How does an antibody hold a surface where greasy and charged side chains lie side by side? This site on a HicA family toxin, from a type II toxin-antitoxin system of a Berkelbacteria bacterium, mixes leucines and valines with arginines, histidines and an aspartate. A binder has to cover the nonpolar patches while finding partners for the polar groups it takes out of water.

The target sequence: MTERWPAFASTDLIRALRKLGFLVVPGGKGSHTKLVHPRHSGALTIPQSKSLGRGIRAALLKQIHAMGVDLSALKRSL

The starting antibody Fv: VH: QVQLVQSGAEVKKPGSSVKVSCKASGGTFRKSEISWVRQAPGQGLEWMGGIFPRFGIANYAQKFQGRVTITADESTSTAYMELSSLRSEDTAVYYCAREENKGGSYFLAYWGRGTLVTVSS VL: DIQMTQSPSTLSASVGDRVTITCRASEGTYYSVAWYQQKPGKAPKLLIYKDSTLQSGVPSRFSGSRSGTEFTLTISSLQPDDFATYYCQQAYYVPYTFGGGTKVEIK

Structure prediction before any mutation:
């Protein structure tokens, strides 16, 4: 997970995850959006942001990868 | 063993709606996506959408967004597909199909026999 | 949407022939291509999943492979039961699109 990533908004990430079969589900707090994938365990909670900070972006990508998602496919969908 | 039993053939007039049922037996209804795939006479397969009964959430192909509603009833292990504003081009066999989750991937391992919907004036 | 361009649309072959059917995906996929067989008046039947894995109960003369974005279904020695229409499907990106189909006919 050392590959460089472009900056992206939370809405860009959510759109890419939905293309990969993620579902937006109830239970997000405030401006956060909660997503699950039916064929992976766990859930994502993504803060609303026009540009996700480097630290938050890295943490989310690490979590997405740990769920079993191919990050190359995610990157291509951004 | 998984079986999918679909409702019977229907003849509809343009502008009306149709609701096709798909009753699942065997396996775990809640945990697998039920998909709807149609095939017009002499044509190929077209994925319309699917529902995850566990979440009660459906995905749709953009072509059908706004005209199709896919639902599931866990208590009866039955999925439904309703298509509105029917046109003659909607004449097709409508299949339900269920995934088999192998290594986190989606594949339609189980199919109903299909429901012919004929739309004619 | 990912397009799956399947070729040929129709293929004439004799029993015993080696048959090759190709699908090209418009974008890369990740172990998510399946192949289905359909006979007239019947529902499709899953043959191959995850690009190359044979579904239980499917004869070993069927095989699948991938090279980049190109996916191939091969029947090593065509049998009478194999005259049918074959469809590829990608199931990694929503919506899960099918190829246009390949009808395998008796020569």
């Amino acid at each position: 997970m050392t590959e460089r990533w472009p900056a992206f908004a939370s809405t860009d990430l959510i759109r890419a995850l939905r293309k990969l079969g993620f579902l937006v589900v109830p239970g997000g707090k405030g401006s956060h959006t909660k997503l699950v994938h039916p064929r992976h365990s766990g859930a994502l909670t993504i803060p609303q942001s026009k540009s996700l900070g480097r630290g938050i972006r890295a943490a989310l990508l690490k979590q997405i990868h740990a769920m079993g998602v191919d990050l190359s496919a995610l990157k291509r969908s951004l | 063993q998984v079986q999918l039993v679909q409702s019977g053939a229907e003849v509809k007039k343009p502008g009306s709606s149709v609701k096709v049922s798909c009753k699942a037996s065997g396996g775990t209804f809640r945990k697998s996506e039920i998909s709807w795939v149609r095939q017009a006479p002499g044509q190929g397969l077209e994925w319309m959408g699917g529902i995850f009964p566990r979440f009660g959430i459906a995905n749709y192909a953009q072509k059908f967004q706004g005209r199709v509603t896919i639902t599931a009833d866990e208590s009866t292990s039955t999925a439904y597909m309703e298509l509105s504003s029917l046109r003659s081009e909607d004449t097709a066999v409508y299949y339900c199909a269920r995934e088999e989750n192998k290594g986190g991937s989606y594949f339609l391992a189980y199919w109903g026999r299909g429901t012919l919907v004929t739309v004619s004036s | 949407d990912i397009q799956m361009t399947q070729s040929p649309s129709t293929l004439s072959a004799s029993v015993g022939d080696r048959v090759t059917i190709t699908c090209r995906a418009s974008e890369g996929t990740y172990y998510s291509v399946a192949w289905y067989q359909q006979k007239p008046g019947k529902a499709p039947k899953l043959l191959i999943y995850k690009d190359s894995t044979l579904q239980s109960g499917v004869p070993s003369r069927f095989s699948g492979s991938r090279s980049g974005t190109e996916f191939t279904l091969t029947i090593s020695s065509l049998q009478p039961d194999d005259f049918a229409t074959y469809y590829c499907q990608q199931a990694y990106y929503v919506p899960y699109t099918f190829g246009g189909g390949t009808k395998v006919e008796i020569k």

Every structure and binding outcome here is computed, not measured. Numbering runs sequentially along each chain; antibody residues are marked heavy or light, and the others belong to the target. Each variant is built on and compared with the baseline, the best design so far.

What happens if light tyrosine 30, which sits in CDR-L1 without a steady target contact, goes to lysine? Computed binding goes up, and this variant becomes the baseline. The lysine makes no lasting contact either. Attraction to the target's Asp70 is conceivable, but the contacts do not explain the gain.

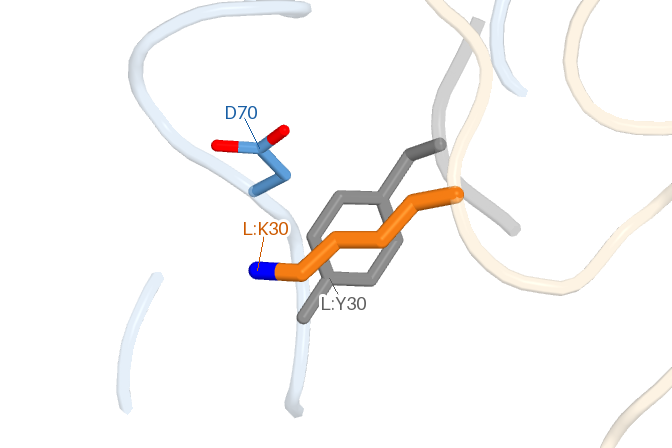
Light tyrosine 30 to lysine near target Asp70, with the old side chain gray, the new one orange and target residues blue. The close-ups each come from a single predicted structure, whose polar contacts are dashed; a bond that most other predictions lack is treated as absent in the text.

Heavy Gly104, in CDR-H3, only grazes the target's Arg39; how does glycine 104 to isoleucine fare? The edit is predicted to weaken binding. No reliable pose emerges, but a branched hydrocarbon may be an awkward neighbor for a charged arginine.

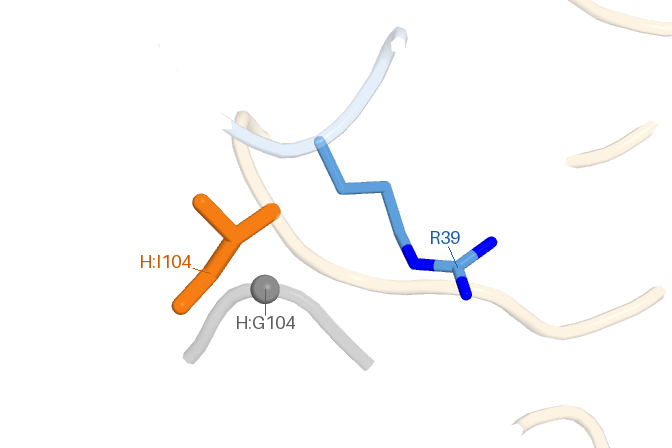
Heavy glycine 104 to isoleucine, with target Arg39.

In the same loop, heavy Tyr106 packs against Arg39. What does tyrosine 106 to aspartate do? It is computed to be strongly unfavorable, and the docking becomes uncertain. Heavy Glu33 and Glu99 already form salt bridges with that arginine, so another carboxylate may bring mostly repulsion.

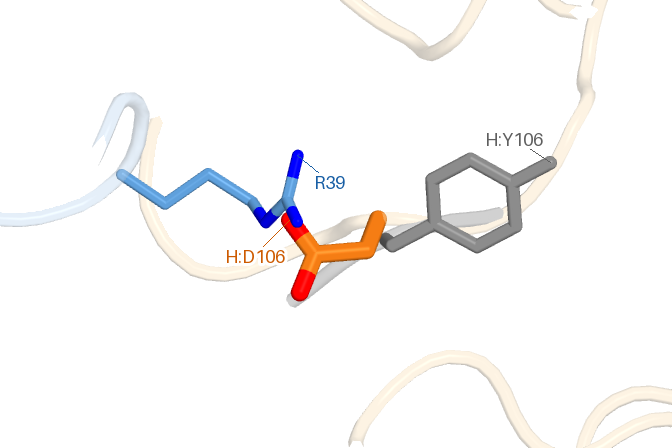
Heavy tyrosine 106 to aspartate, laid onto the earlier design's pose, with target Arg39.

What about light tyrosine 92 to tryptophan, where the CDR-L3 ring rests on Leu20 and Ala73? The variant comes out behind in the prediction. The complex cannot be placed with confidence; perhaps the larger ring does not fit the available space.

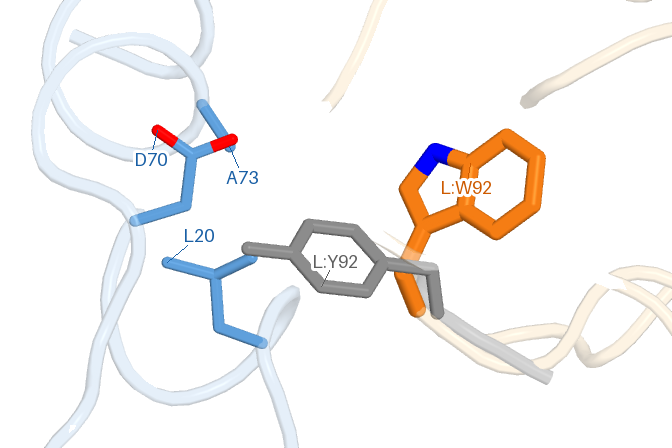
Light tyrosine 92 to tryptophan, with target Leu20, Asp70 and Ala73.

What if heavy glycine 104 to glutamate comes together with heavy tyrosine 106 to histidine, replacing both a light touch and a ring packed on Arg39? Computed binding stays about level, so the baseline stands. Glu104 packs on His40, while His106 only brushes Arg39. Light Tyr93 gains a hydrogen bond to the Ala73 backbone, and light Tyr96 loses its bond to Arg39. Gains and losses may cancel, though the two edits cannot be separated.

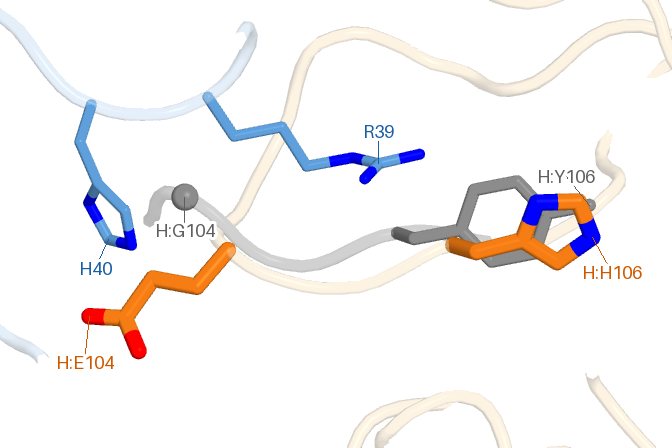
Heavy glycine 104 to glutamate and tyrosine 106 to histidine, with target Arg39 and His40.

Light Tyr93, in CDR-L3, lies against Lys19, Leu20 and Ala73 and hydrogen-bonds to Arg76. How does tyrosine 93 to arginine turn out? It is expected to reduce affinity sharply, and it yields no trustworthy pose. The edit probably costs the ring's packing while putting a positive charge among Lys19 and Arg76.

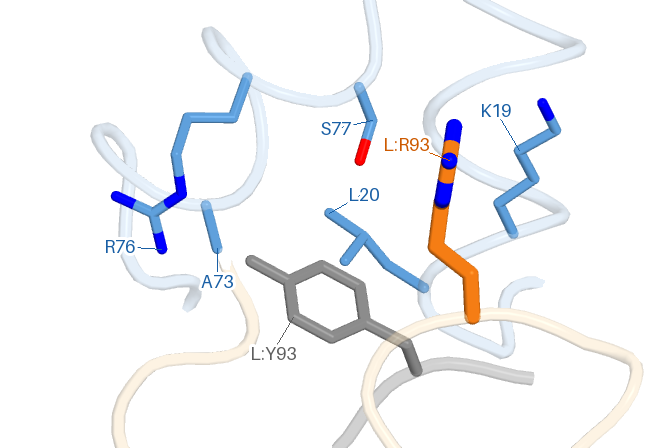
Light tyrosine 93 to arginine, with target Lys19, Leu20, Ala73, Arg76 and Ser77.

And light tyrosine 93 to asparagine, with the same packing and hydrogen bond at stake? Computed binding drops steeply, again without a settled pose. Since asparagine is neutral, charge alone cannot account for both results, and the missing ring is the likelier common cause.

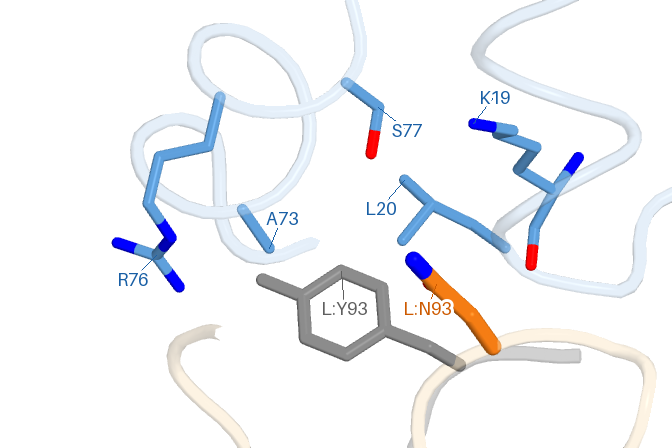
Light tyrosine 93 to asparagine, with target Lys19, Leu20, Ala73, Arg76 and Ser77.

Back at the edge of Arg39, what comes of heavy glycine 104 to aspartate? The edit is computed to be unfavorable, and the binding geometry is left unclear. Glutamate is tolerated here alongside heavy His106, so aspartate's short reach may matter as well as its charge.

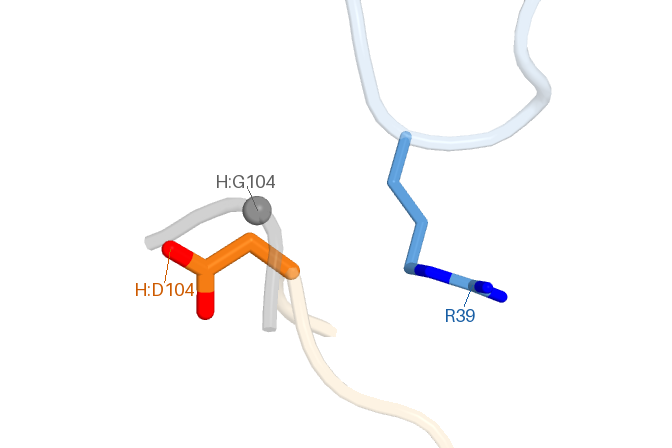
Heavy glycine 104 to aspartate, with target Arg39.

Heavy Phe55, in CDR-H2, covers Leu23, Val36 and Pro38. What is the effect of phenylalanine 55 to threonine? Binding is predicted to weaken, with no dependable placement of the antibody. A small, partly polar side chain presumably leaves much of this hydrophobic patch uncovered.

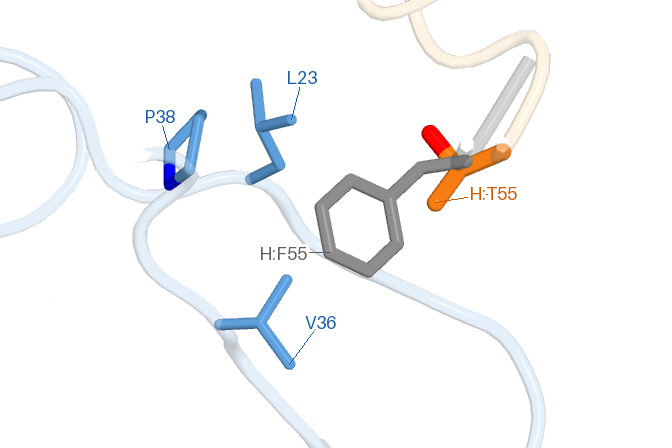
Heavy phenylalanine 55 to threonine, laid onto the earlier design's pose, with target Leu23, Val36 and Pro38.

How does heavy tyrosine 106 to threonine compare with the ring that leans on Arg39? It comes out far behind in the prediction, and its pose is doubtful. Lost packing may contribute, but the histidine variant gives up most of that contact without a net penalty. Branching near the backbone could also strain the loop.

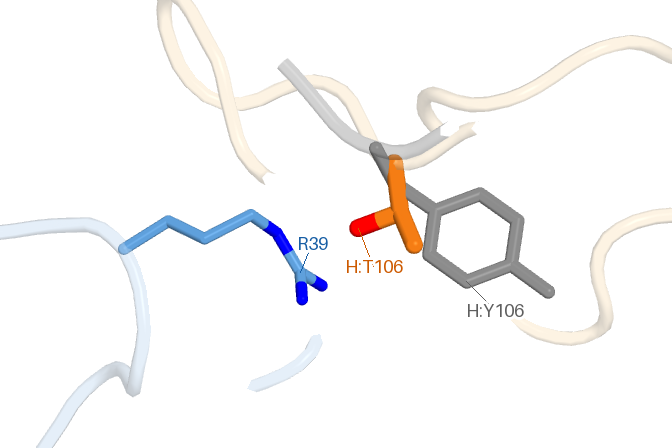
Heavy tyrosine 106 to threonine, laid onto the earlier design's pose, with target Arg39.

What does heavy glycine 104 to lysine make of that faint contact with Arg39? The edit is expected to enhance affinity, and it joins light Lys30 in the baseline. Lys104 packs on Arg39, and light Tyr92 gains a hydrogen bond to Asp70, although light Tyr96 loses its bond to Arg39. A long, flexible chain can plausibly lie along the arginine while keeping its own charge clear.

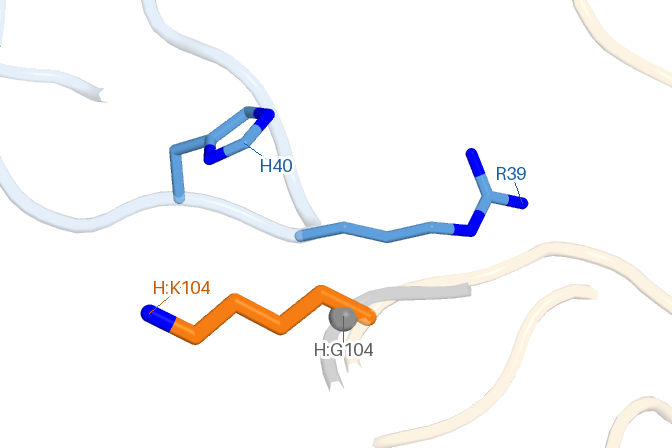
Heavy glycine 104 to lysine, with target Arg39 and His40.

With heavy Lys104 in place and heavy Tyr106 still against Arg39, what does tyrosine 106 to alanine do? Computed binding is essentially unchanged, and the edit is not kept. Alanine hardly reaches Arg39; light Glu27 gains a salt bridge with Arg76, and light Tyr92 loses its bond to Asp70. The ring is apparently dispensable here, perhaps because Lys104 now covers the arginine. Aspartate and threonine, tested beside heavy Gly104, may also carry penalties of their own.

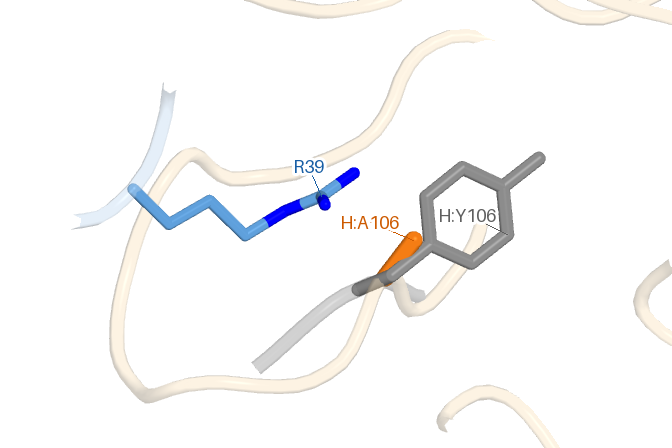
Heavy tyrosine 106 to alanine, with target Arg39.

On this baseline light Tyr93 packs on Lys19, Leu20 and Ala73, without the bond to Arg76. How does tyrosine 93 to asparagine fare in this setting? It is predicted to weaken binding greatly. Asparagine just skims Lys19 and Leu20, which suggests that the tyrosine's value lies mainly in its broad packing surface.

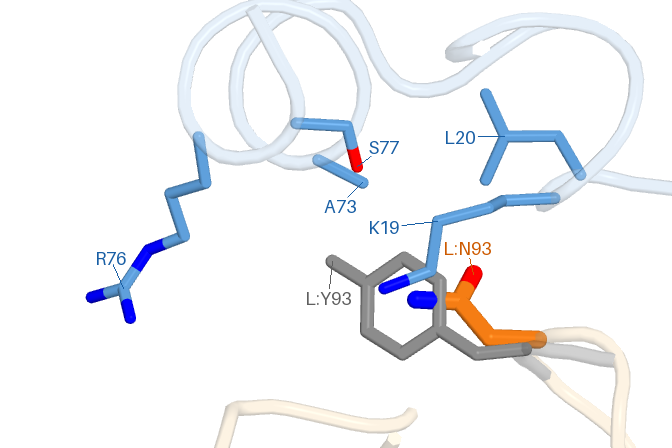
Light tyrosine 93 to asparagine, with target Lys19, Leu20, Ala73, Arg76 and Ser77.

Heavy Ser105, in CDR-H3, has only a glancing contact with Arg39. What follows from serine 105 to aspartate? Computed binding goes down. The aspartate stays marginal and forms no salt bridge, while light Tyr92 loses its bond to Asp70 and light Tyr93 its packing on Lys19. The unpaired charge may shift how the antibody sits.

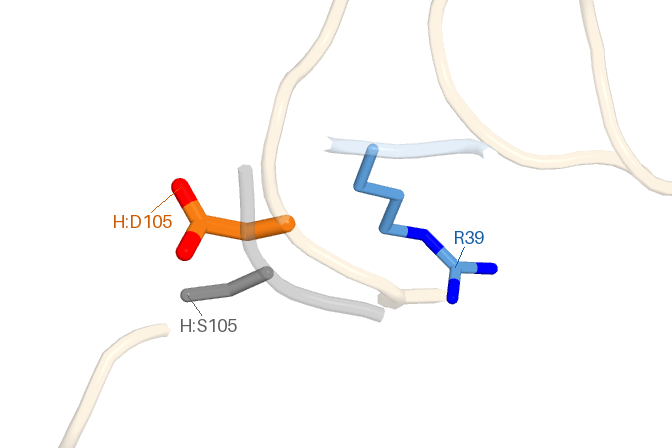
Heavy serine 105 to aspartate, with target Arg39.

What if heavy tyrosine 106 to alanine, removing the ring from Arg39, is paired with light alanine 91 to serine, at a CDR-L3 position with no steady target contact? The pair comes out ahead in the prediction, and both edits enter the baseline. Ala106 scarcely meets Arg39, and Ser91 has no stable contact. Heavy Lys104 now packs on His40, and light Tyr96 regains its bond to Arg39, while light Tyr92 lets go of Asp70. Alanine alone makes little difference, so the serine seems to supply the gain, at least in alanine's company, possibly by adjusting the neighboring loops.

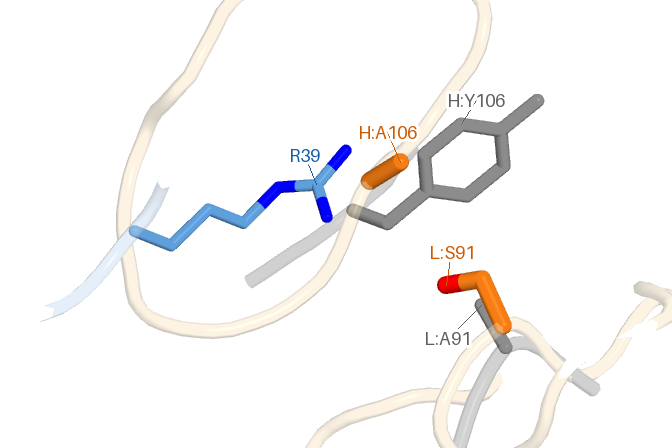
Heavy tyrosine 106 to alanine and light alanine 91 to serine, with target Arg39.

Heavy Phe52, in CDR-H2, spans Leu23, Pro38 and Arg39. Where does phenylalanine 52 to threonine lead? The edit is computed to be highly unfavorable. The antibody adopts a different pose, with the threonine packing on the target's Gly55 and hydrogen-bonding to its backbone. The ring probably anchors the original arrangement.

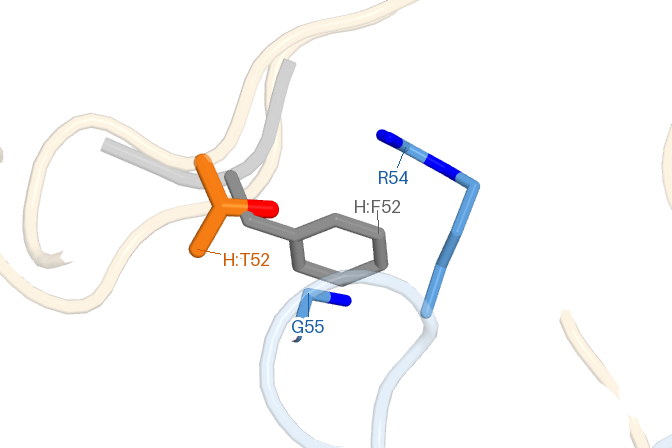
Heavy phenylalanine 52 to threonine, with the old binder laid onto the new pose and target Arg54 and Gly55 drawn.

How does heavy phenylalanine 52 to methionine do against those same residues? Affinity is expected to fall markedly. Methionine keeps only Pro38, and heavy Phe55 comes off Leu23 and Pro38. Heavy Asn59 moves onto Leu23, and light Tyr92 packs on Asp70 and bonds to its backbone, evidently without compensating. Hydrophobicity alone seems insufficient; the flat ring may also position its neighbor.

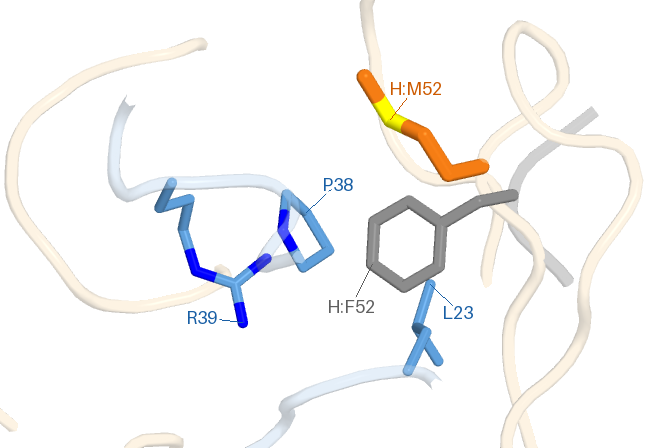
Heavy phenylalanine 52 to methionine, with target Leu23, Pro38 and Arg39.

Heavy Lys104 now packs on His40 and hydrogen-bonds to the Gly68 backbone. What happens with lysine 104 to histidine? It is predicted to strengthen binding and becomes the baseline. His104 packs among Leu20, His37 and His40, hydrogen-bonds to both histidines and the Leu20 backbone, and bonds to Arg39 through its own backbone. Heavy Glu99 adds packing on Arg39, and light Thr29 and Tyr92 bond to Asp70, the tyrosine to its backbone. A compact ring that both donates and accepts hydrogen bonds likely suits this partly polar niche better than isoleucine, the acids or lysine.

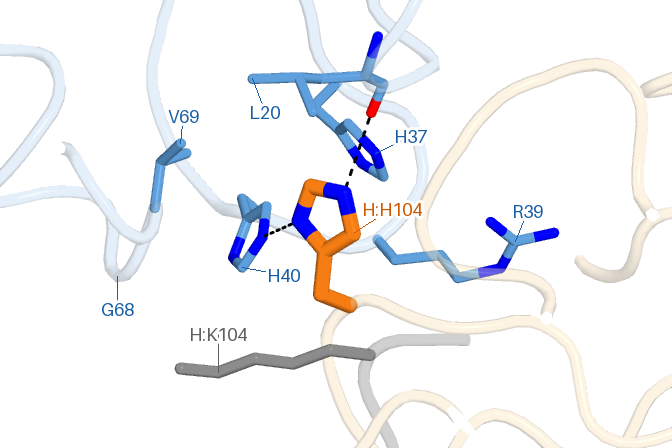
Heavy lysine 104 to histidine, with target Leu20, His37, Arg39, His40, Gly68 and Val69.

This is the best design overall, carrying light Lys30 and Ser91 with heavy His104 and Ala106. It comes out far ahead of the start in the prediction, with a confidently modelled interface.

Its sequence: VH: QVQLVQSGAEVKKPGSSVKVSCKASGGTFRKSEISWVRQAPGQGLEWMGGIFPRFGIANYAQKFQGRVTITADESTSTAYMELSSLRSEDTAVYYCAREENKGHSAFLAYWGRGTLVTVSS VL: DIQMTQSPSTLSASVGDRVTITCRASEGTKYSVAWYQQKPGKAPKLLIYKDSTLQSGVPSRFSGSRSGTEFTLTISSLQPDDFATYYCQQSYYVPYTFGGGTKVEIK

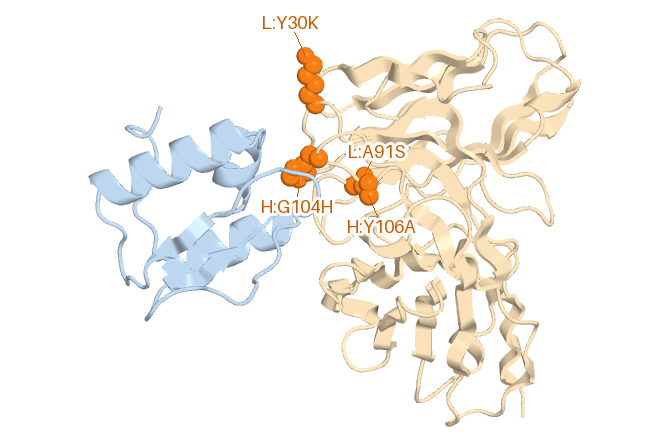
The whole final complex, with the target pale blue, the antibody pale orange and side chains that differ from the start as orange spheres.

So what does this target want? The predictions favor aromatic rings on its nonpolar patches: heavy Phe52 and Phe55, assisted by heavy Ile57, around Leu23 and Pro38, and light Tyr92 and Tyr93 on Leu20. At heavy 104 they favor histidine, which combines packing and hydrogen bonding beside His37 and His40. Arg39 is held by heavy Glu33 and Glu99 and light Tyr96, while light Glu27 pairs with Arg76 and the backbone of light Val94 bonds to that of Lys19, though no edit tests these partners directly. Light Lys30 and Ser91 appear to help indirectly, and heavy 106 can be alanine once 104 is filled.

The predictions argue against giving up the rings at heavy 52 and 55 or light 93, enlarging light 92 to tryptophan, and placing isoleucine at heavy 104 or threonine at heavy 106. They also disfavor aspartate anywhere from heavy 104 to 106, beside an arginine that already has its acidic partners.